# Minibinder design against a DUF982 protein from Labrys

The target is a DUF982 domain-containing protein from an unclassified Labrys.

Target sequence: MWRRCAMNDITWTHPVKFETGVGTFRVAASPEEAANVLLNHWPIEGGDKHLLARKACLDALAGAVPADLARKAFIEACDEAGMYVMQ

Starting binder: NKHHKKKKISIKELLKIVRAIILRIILIRRRSGSSISTIETIIKKAIKSVIAILVREGLLSPLSPKEREEVERYIEEKIEFYLKLL

Co-folded model of the target and the binder:
């Protein structure tokens, strides 16, 4: 029972690889890694998609939405910030 | 039997339980509009209660002072991080 409650290591089957600066790429393989990038390593002042991605990552971490919704929201935030996302 | 004995929860496994509690309470209370200070109080009380239950049930050894400090730092760090997402 308690071990089931502790199982919060949510990851994406397909990590997001994205450019954060000239010649600099990062990988976010989970909503938690993406949340860290959104809060601590974002290249511009956040916009609407940045806010939506933060909320989606929190929701996914808490199990309220599928992890893929957070992944999509994170990619949309990268696009808003002008960051290239590798497919 | 030493290789198959029932294992108590390690400090690492406890921190995963703590993380789950933090995330769930933050999500629930965000939707209800609770203040940050109220959320922190609720989280800390819930975790203290869970630890007490786990120790009482024999699933967790009583925490040493050093382990207690580690748990408290983890709680504060994760609350701060996840609340910034709000």
């Amino acid at each position: 029972m308690w071990r089931r409650c502790a199982m919060n290591d949510i990851t994406w089957t397909h990590p997001v690889k994205f450019e954060t600066g000239v010649g600099t790429f990062r990988v976010a393989a989970s909503p938690e890694e993406a949340a860290n990038v959104l809060l601590n390593h974002w290249p511009i002042e956040g916009g609407d998609k940045h806010l939506l991605a933060r909320k989606a990552c929190l929701d996914a971490l808490a199990g309220a939405v599928p992890a893929d919704l957070a992944r999509k929201a994170f990619i949309e935030a990268c696009d808003e910030a002008g960051m290239y996302v590798m497919q | 039997n030493k290789h198959h004995k029932k294992k108590k929860i390690s400090i690492k496994e406890l921190l995963k339980i703590v993380r789950a509690i933090i995330l769930r309470i933050i999500l629930i209370r965000r939707r209800s509009g609770s203040s940050i200070s109220t959320i922190e109080t609720i989280i800390k009380k819930a975790i203290k209660s869970v630890i007490a239950i786990l120790v009482r049930e024999g699933l967790l050894s009583p925490l040493s002072p050093k382990e207690r400090e580690e748990v408290e730092r983890y709680i504060e760090e994760k609350i701060e991080f996840y609340l910034k997402l709000l």

All structures and outcomes here are computed, so every statement about binding is a prediction from a modelled interface and not a measurement.

## Binder helices 1 and 3

The first mutant swaps F to L at position 81 and ranks far worse than the starting design. In binder helix 3, F81 rests against target A35, N36 and L39, whereas with leucine no reliable complex is predicted. The smaller, branched side chain probably cannot cover this patch as the flat ring does.

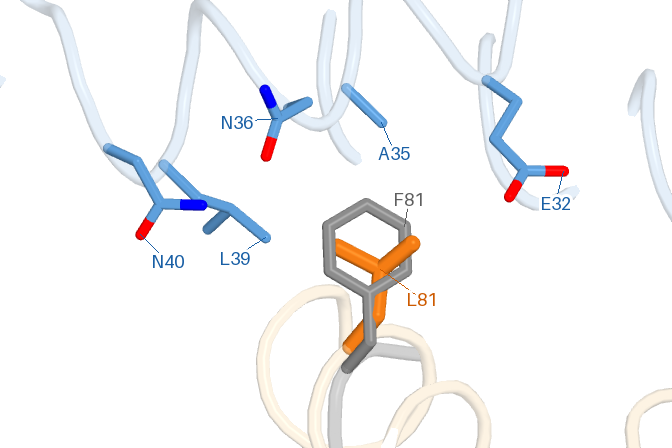
F to L at position 81 near target A35, N36 and L39, with the old side chain in gray, the new one in orange and target residues in blue. Each close-up shows one of several predicted models, with close polar atoms joined by dashes; the text counts only contacts that most of the models share.

Three swaps in helix 1, K to R at position 16, R to K at 19 and L to V at 27, are together expected to enhance affinity. R16 gives up the salt bridge to target D9, but K19 now pairs with both D9 and E32. V27 keeps the contact with target A62 and adds L58. The gain cannot be assigned to one swap, and all three enter the baseline.

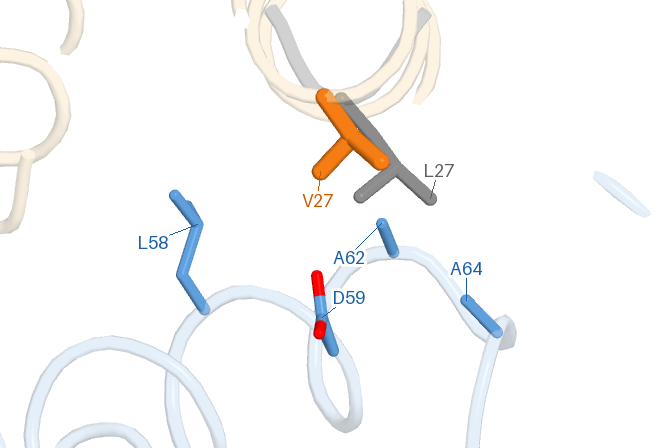
L to V at position 27, with target L58, D59 and A62.

With L to V at position 23, R to K at 24 and L to I at 85, the mutant ranks worse. V23 still meets target L61 and A62, and K24 settles against A62, but I85 loses target L39. That thinner packing may outweigh gains elsewhere, including a salt bridge from binder R16 to target D9.

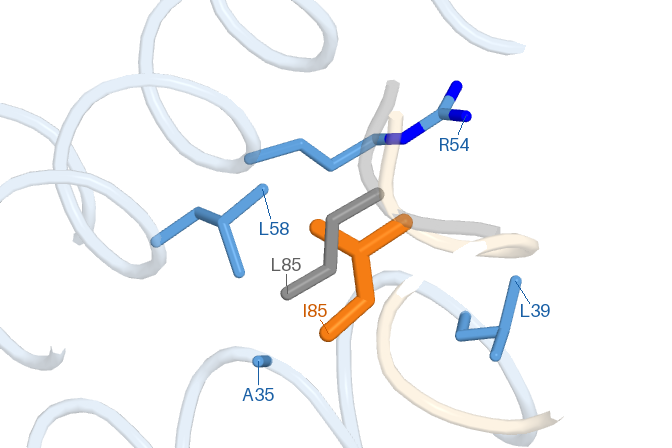
L to I at position 85, with target A35, L39, R54 and L58.

## Outlying positions and the target's L39 patch

V to A at position 50 is predicted to be tolerated, with essentially no change in rank. Neither side chain at this helix 2 site makes lasting contact with the target, and the baseline keeps valine.

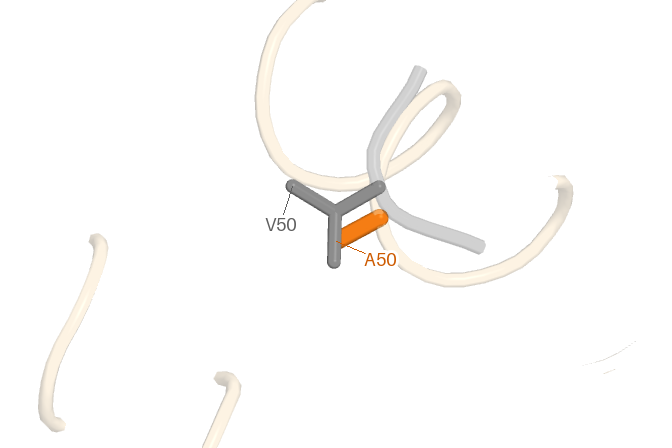
V to A at position 50, with no target residue close enough to draw.

The combination of S to K at position 32, I to A at 79 and K to R at 84 is computed to be favorable and becomes the baseline. Binder positions 32 and 79 stay off the interface. R84 lies against target L39 as lysine does, and its guanidinium group offers more donors, fitting its new hydrogen bonds to N40 and the L39 backbone. Binder Y82 also gains target L61. R84 is a plausible contributor, though it is not tested alone.

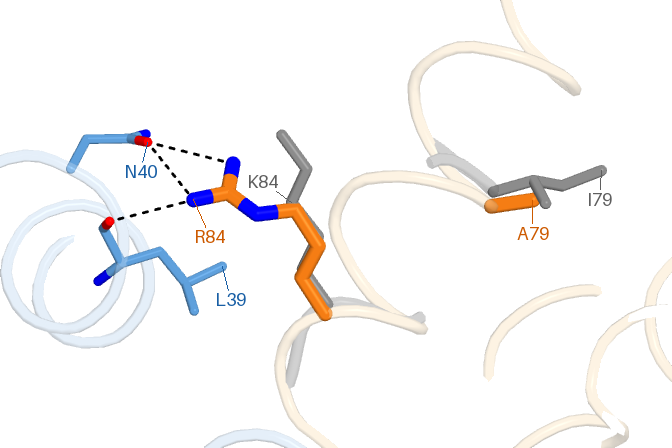
K to R at position 84 and I to A at 79, with target L39 and N40.

Swapping F to E at position 81 is expected to reduce affinity sharply. The ring's packing on target A35, N36 and L39 disappears, and the new carboxylate sits near target E32, where like charges probably repel. Binder Y82 also stops packing against E32.

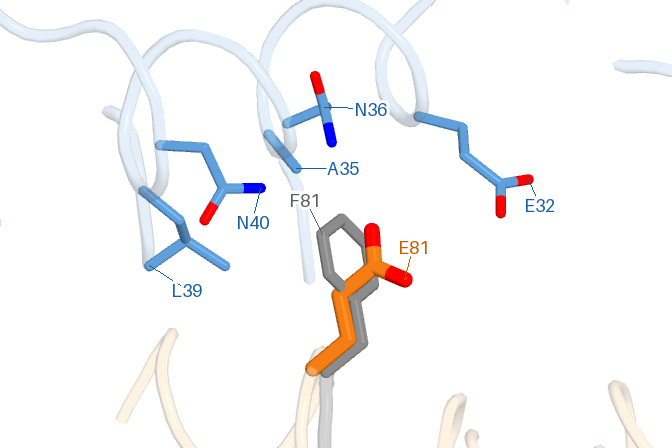
F to E at position 81, with target E32, A35, N36 and L39.

## The binder's C-terminus and target R54 to D59

R to E at position 30, L to D at 85 and L to Y at 86 rank far worse together, leaving no dependable binding arrangement. In the baseline, R30 pairs with target D59, and L85 nestles among A35, L39, R54 and L58. Acids seem ill suited to both sites, one facing a negative charge and the other largely nonpolar surface, but their effects cannot be separated.

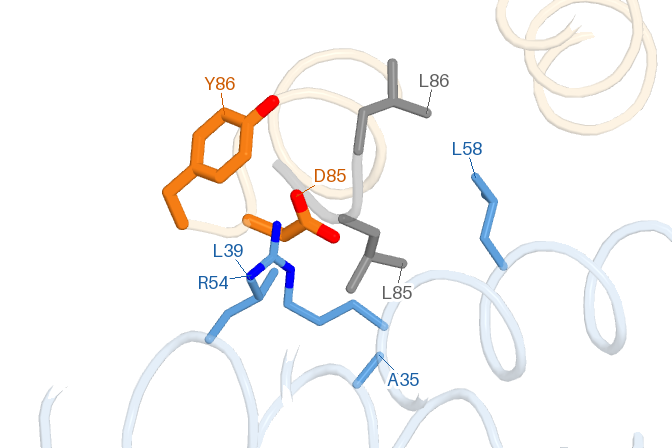
L to D at position 85 and L to Y at 86, laid onto the earlier design's pose, with target A35, L39, R54 and L58.

On its own, L to Y at position 86 is computed to be unfavorable. The terminal leucine only grazes target L51, R54 and L58, and tyrosine similarly brushes R54, K55 and L58. These faint contacts do not explain the decline.

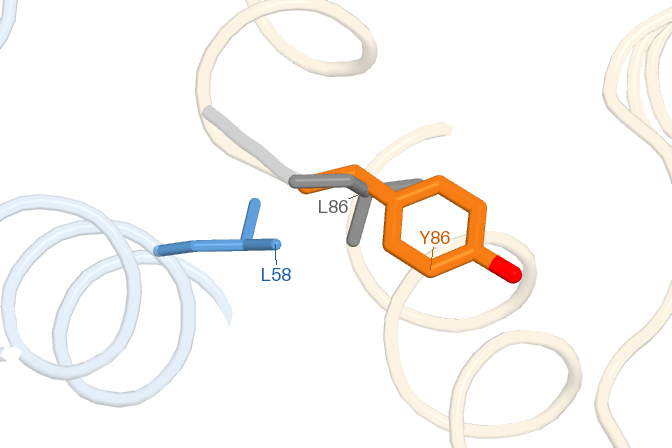
L to Y at position 86, beside target L58.

The modelled interface deteriorates severely with R to Y at position 30, F to H at 81 and L to R at 85. No trustworthy complex emerges. The mutant removes the charge that pairs with target D59 and puts polar groups at two hydrophobic contacts, any of which could contribute.

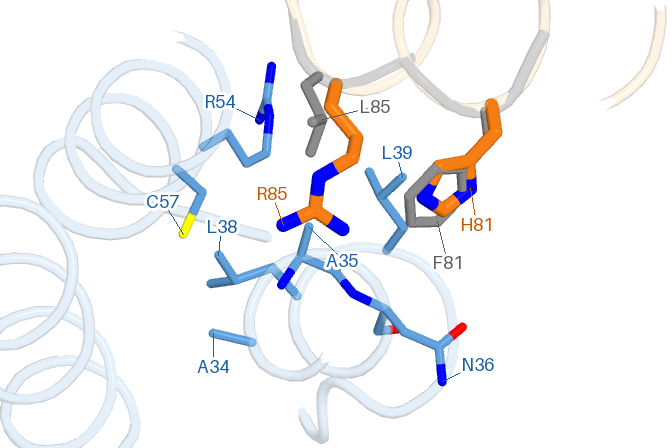
L to R at position 85 and F to H at 81, laid onto the earlier design's pose, with target A35, N36, L39 and R54.

## Around target E32 and L61

Y to F at position 82 ranks about the same, and tyrosine stays in the baseline. Phenylalanine loses the hydrogen bond to target E32 but still packs against E32 and L61, suggesting that the ring matters more than its hydroxyl.

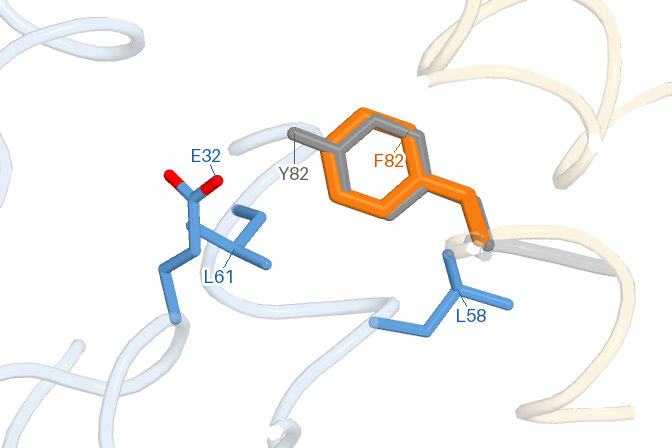
Y to F at position 82, with target E32, L58 and L61.

Y to W at position 82 is predicted to be damaging. Tryptophan makes only glancing contact with target E32, L58 and L61, losing both the hydrogen bond and the close packing. Its double ring may fit poorly where a single ring sits comfortably.

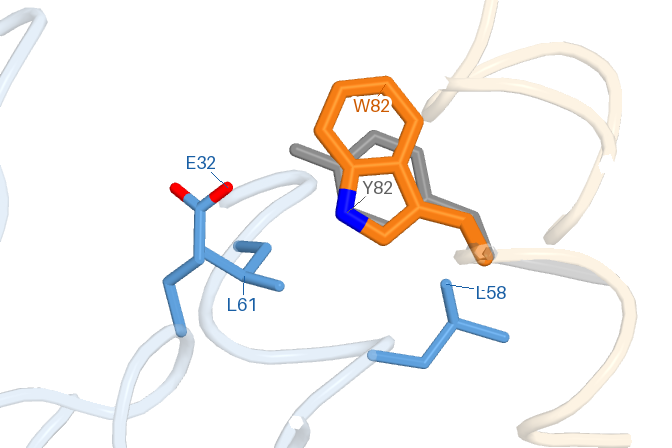
Y to W at position 82, with target E32, L58 and L61.

A mutant carrying L to I at position 59, Y to F at 82 and L to F at 85 ranks far worse and yields no reliable complex. Binder position 59 is in a loop without stable target contact, and F82 alone is tolerated. Suspicion therefore falls on F85, which may be too bulky for leucine's site, though it is not isolated.

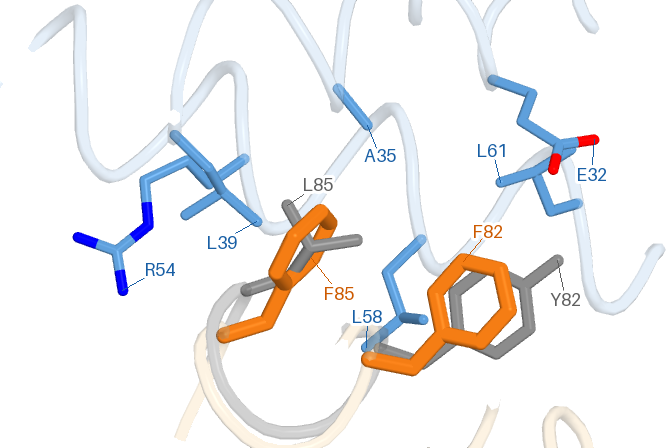
L to F at position 85 and Y to F at 82, with target E32, A35, L39, R54, L58 and L61.

K to L at position 19, L to R at 23 and F to Y at 81 are computed to be strongly unfavorable. L19 cannot keep the salt bridges to target D9 and E32. R23 pairs with E32 and lies along L58, L61 and A62, but binder K78 loses its own bridge to E32, and binder Y82 shifts from E32 and L61 to L58. Y81 hydrogen-bonds to the target's N36 backbone while packing only on L39. The new polar contacts apparently do not repay these losses.

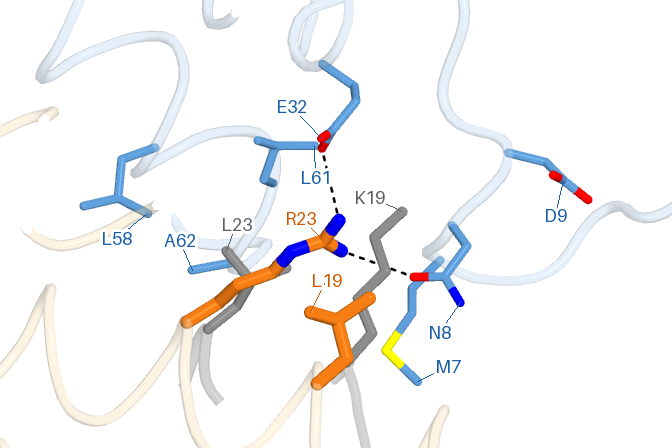
L to R at position 23 and K to L at 19, with target D9, E32, L58, L61 and A62.

## Along helix 1 and the end of helix 3

With R to D at position 31, the modelled interface improves, and this swap joins the baseline. Neither residue holds a contact with the target, so contacts offer no explanation. Lowering the binder's large positive charge might help indirectly.

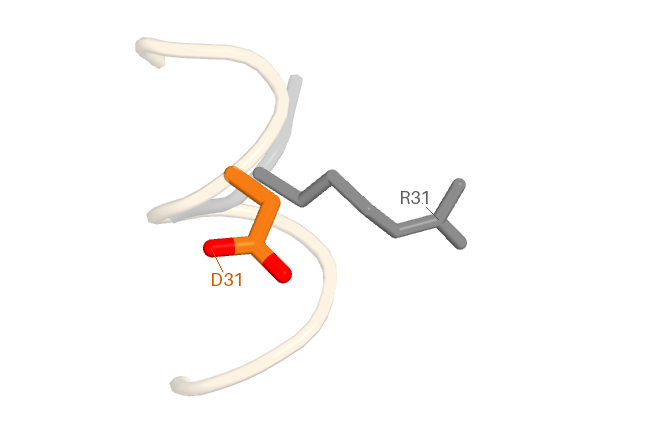
R to D at position 31, with no target residue near enough to show.

R to Y at position 16, L to V at 23 and L to F at 86 are expected to reduce affinity greatly. Y16 gains packing on target M7 and N8 and a hydrogen bond to the M7 backbone, while V23 retains L61 and A62. However, binder I26 loses target L58, and the backbone hydrogen bonds from positions 85 and 86 to target R54 vanish. Extra contact at the edge seems not to offset a looser center.

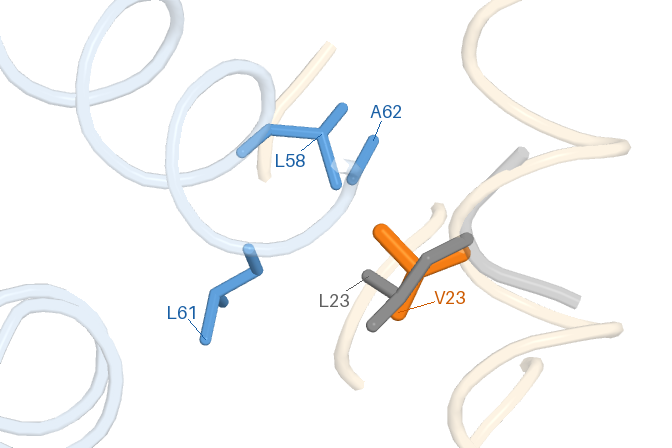
L to V at position 23, with target L58, L61 and A62.

Swapping R to M at position 84, L to Y at 85 and L to Q at 86 is predicted to be highly damaging, with no credible bound arrangement. Methionine cannot reproduce arginine's hydrogen bonds to target L39 and N40, and tyrosine may crowd the site of L85. The individual costs are unknown.

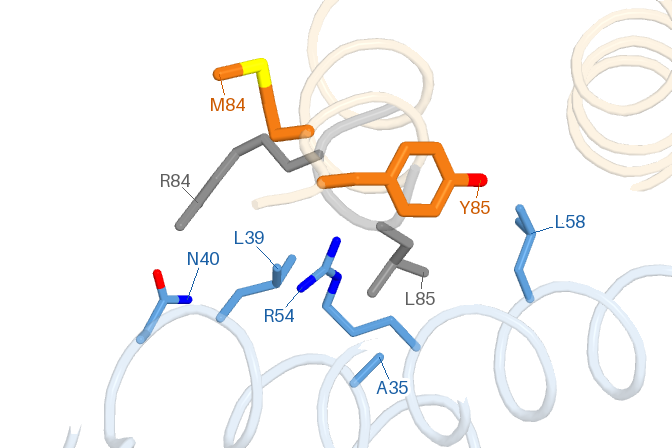
L to Y at position 85 and R to M at 84, laid onto the earlier design's pose, with target A35, L39, N40, R54 and L58.

The mutant with L to I at position 23, R to I at 24 and F to L at 81 ranks far worse. I23 keeps target L61 and A62, and I24 reaches target W2, but L81 holds only L39, losing A35 and N36. Binder I26 and R30 also lose their packing on target L58 and K55, respectively. The earlier single swap to L81 makes it a likely contributor.

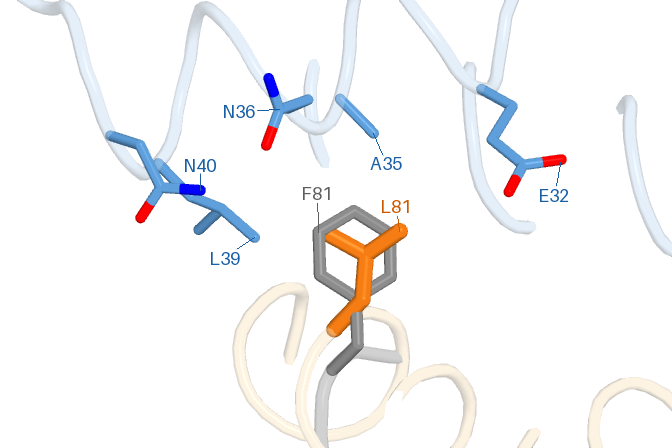
F to L at position 81, with target A35, N36 and L39.

L to F at position 86, taken alone, ranks worse. F86 keeps its backbone hydrogen bond to target R54, but neighboring binder L85 loses its own. A bulky terminal ring may disturb how the helix end sits, which would also fit the tyrosine result.

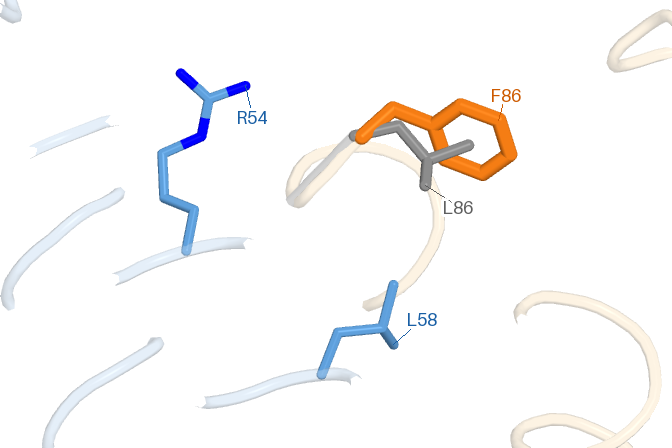
L to F at position 86, with target R54 and L58.

## What the target wants

The best design is the baseline carrying R16, K19, V27, D31, K32, A79 and R84. It ranks far better than the start, and its interface is predicted with confidence.

Final binder: NKHHKKKKISIKELLRIVKAIILRIIVIRRDKGSSISTIETIIKKAIKSVIAILVREGLLSPLSPKEREEVERYIEEKAEFYLRLL

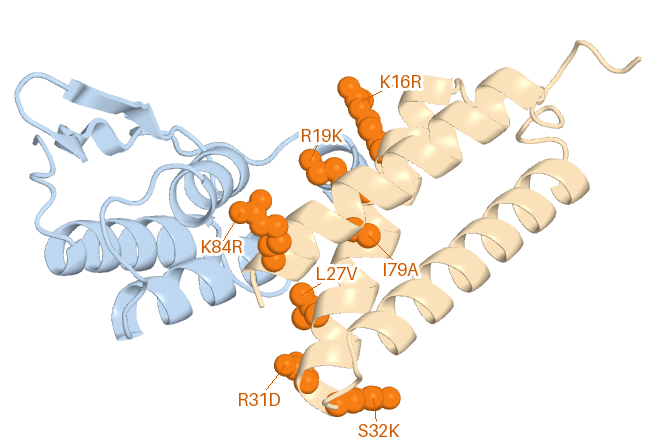
The final complex, with the target in pale blue, the binder in pale orange and side chains that differ from the start as orange spheres.

The predictions favor a closely fitted hydrophobic center. Binder F81 covers target A35, N36 and L39, with the strongest evidence from single swaps. Position 82 suits a single aromatic ring, Y or F, against target E32 and L61. L85 sits among target A35, L39, R54 and L58, while binder L23, I26 and V27 cover target L58, L61 and A62. Every mutant altering L23 or L85 ranks lower, although all carry other swaps.

Around this center, the favored design places positive side chains opposite target acids: K19 at D9 and E32, K78 at E32, and R30 at D59. Binder R84 supplies hydrogen bonds to target L39 and N40, and the binder's terminal backbone engages target R54. Away from the interface, D is favored over R at position 31.

The predictions argue against replacing F81, whether with a smaller aliphatic residue or an acid near target E32, and against W at position 82 or an aromatic ring at 86. With less certainty, they also disfavor charged or bulkier side chains at position 85.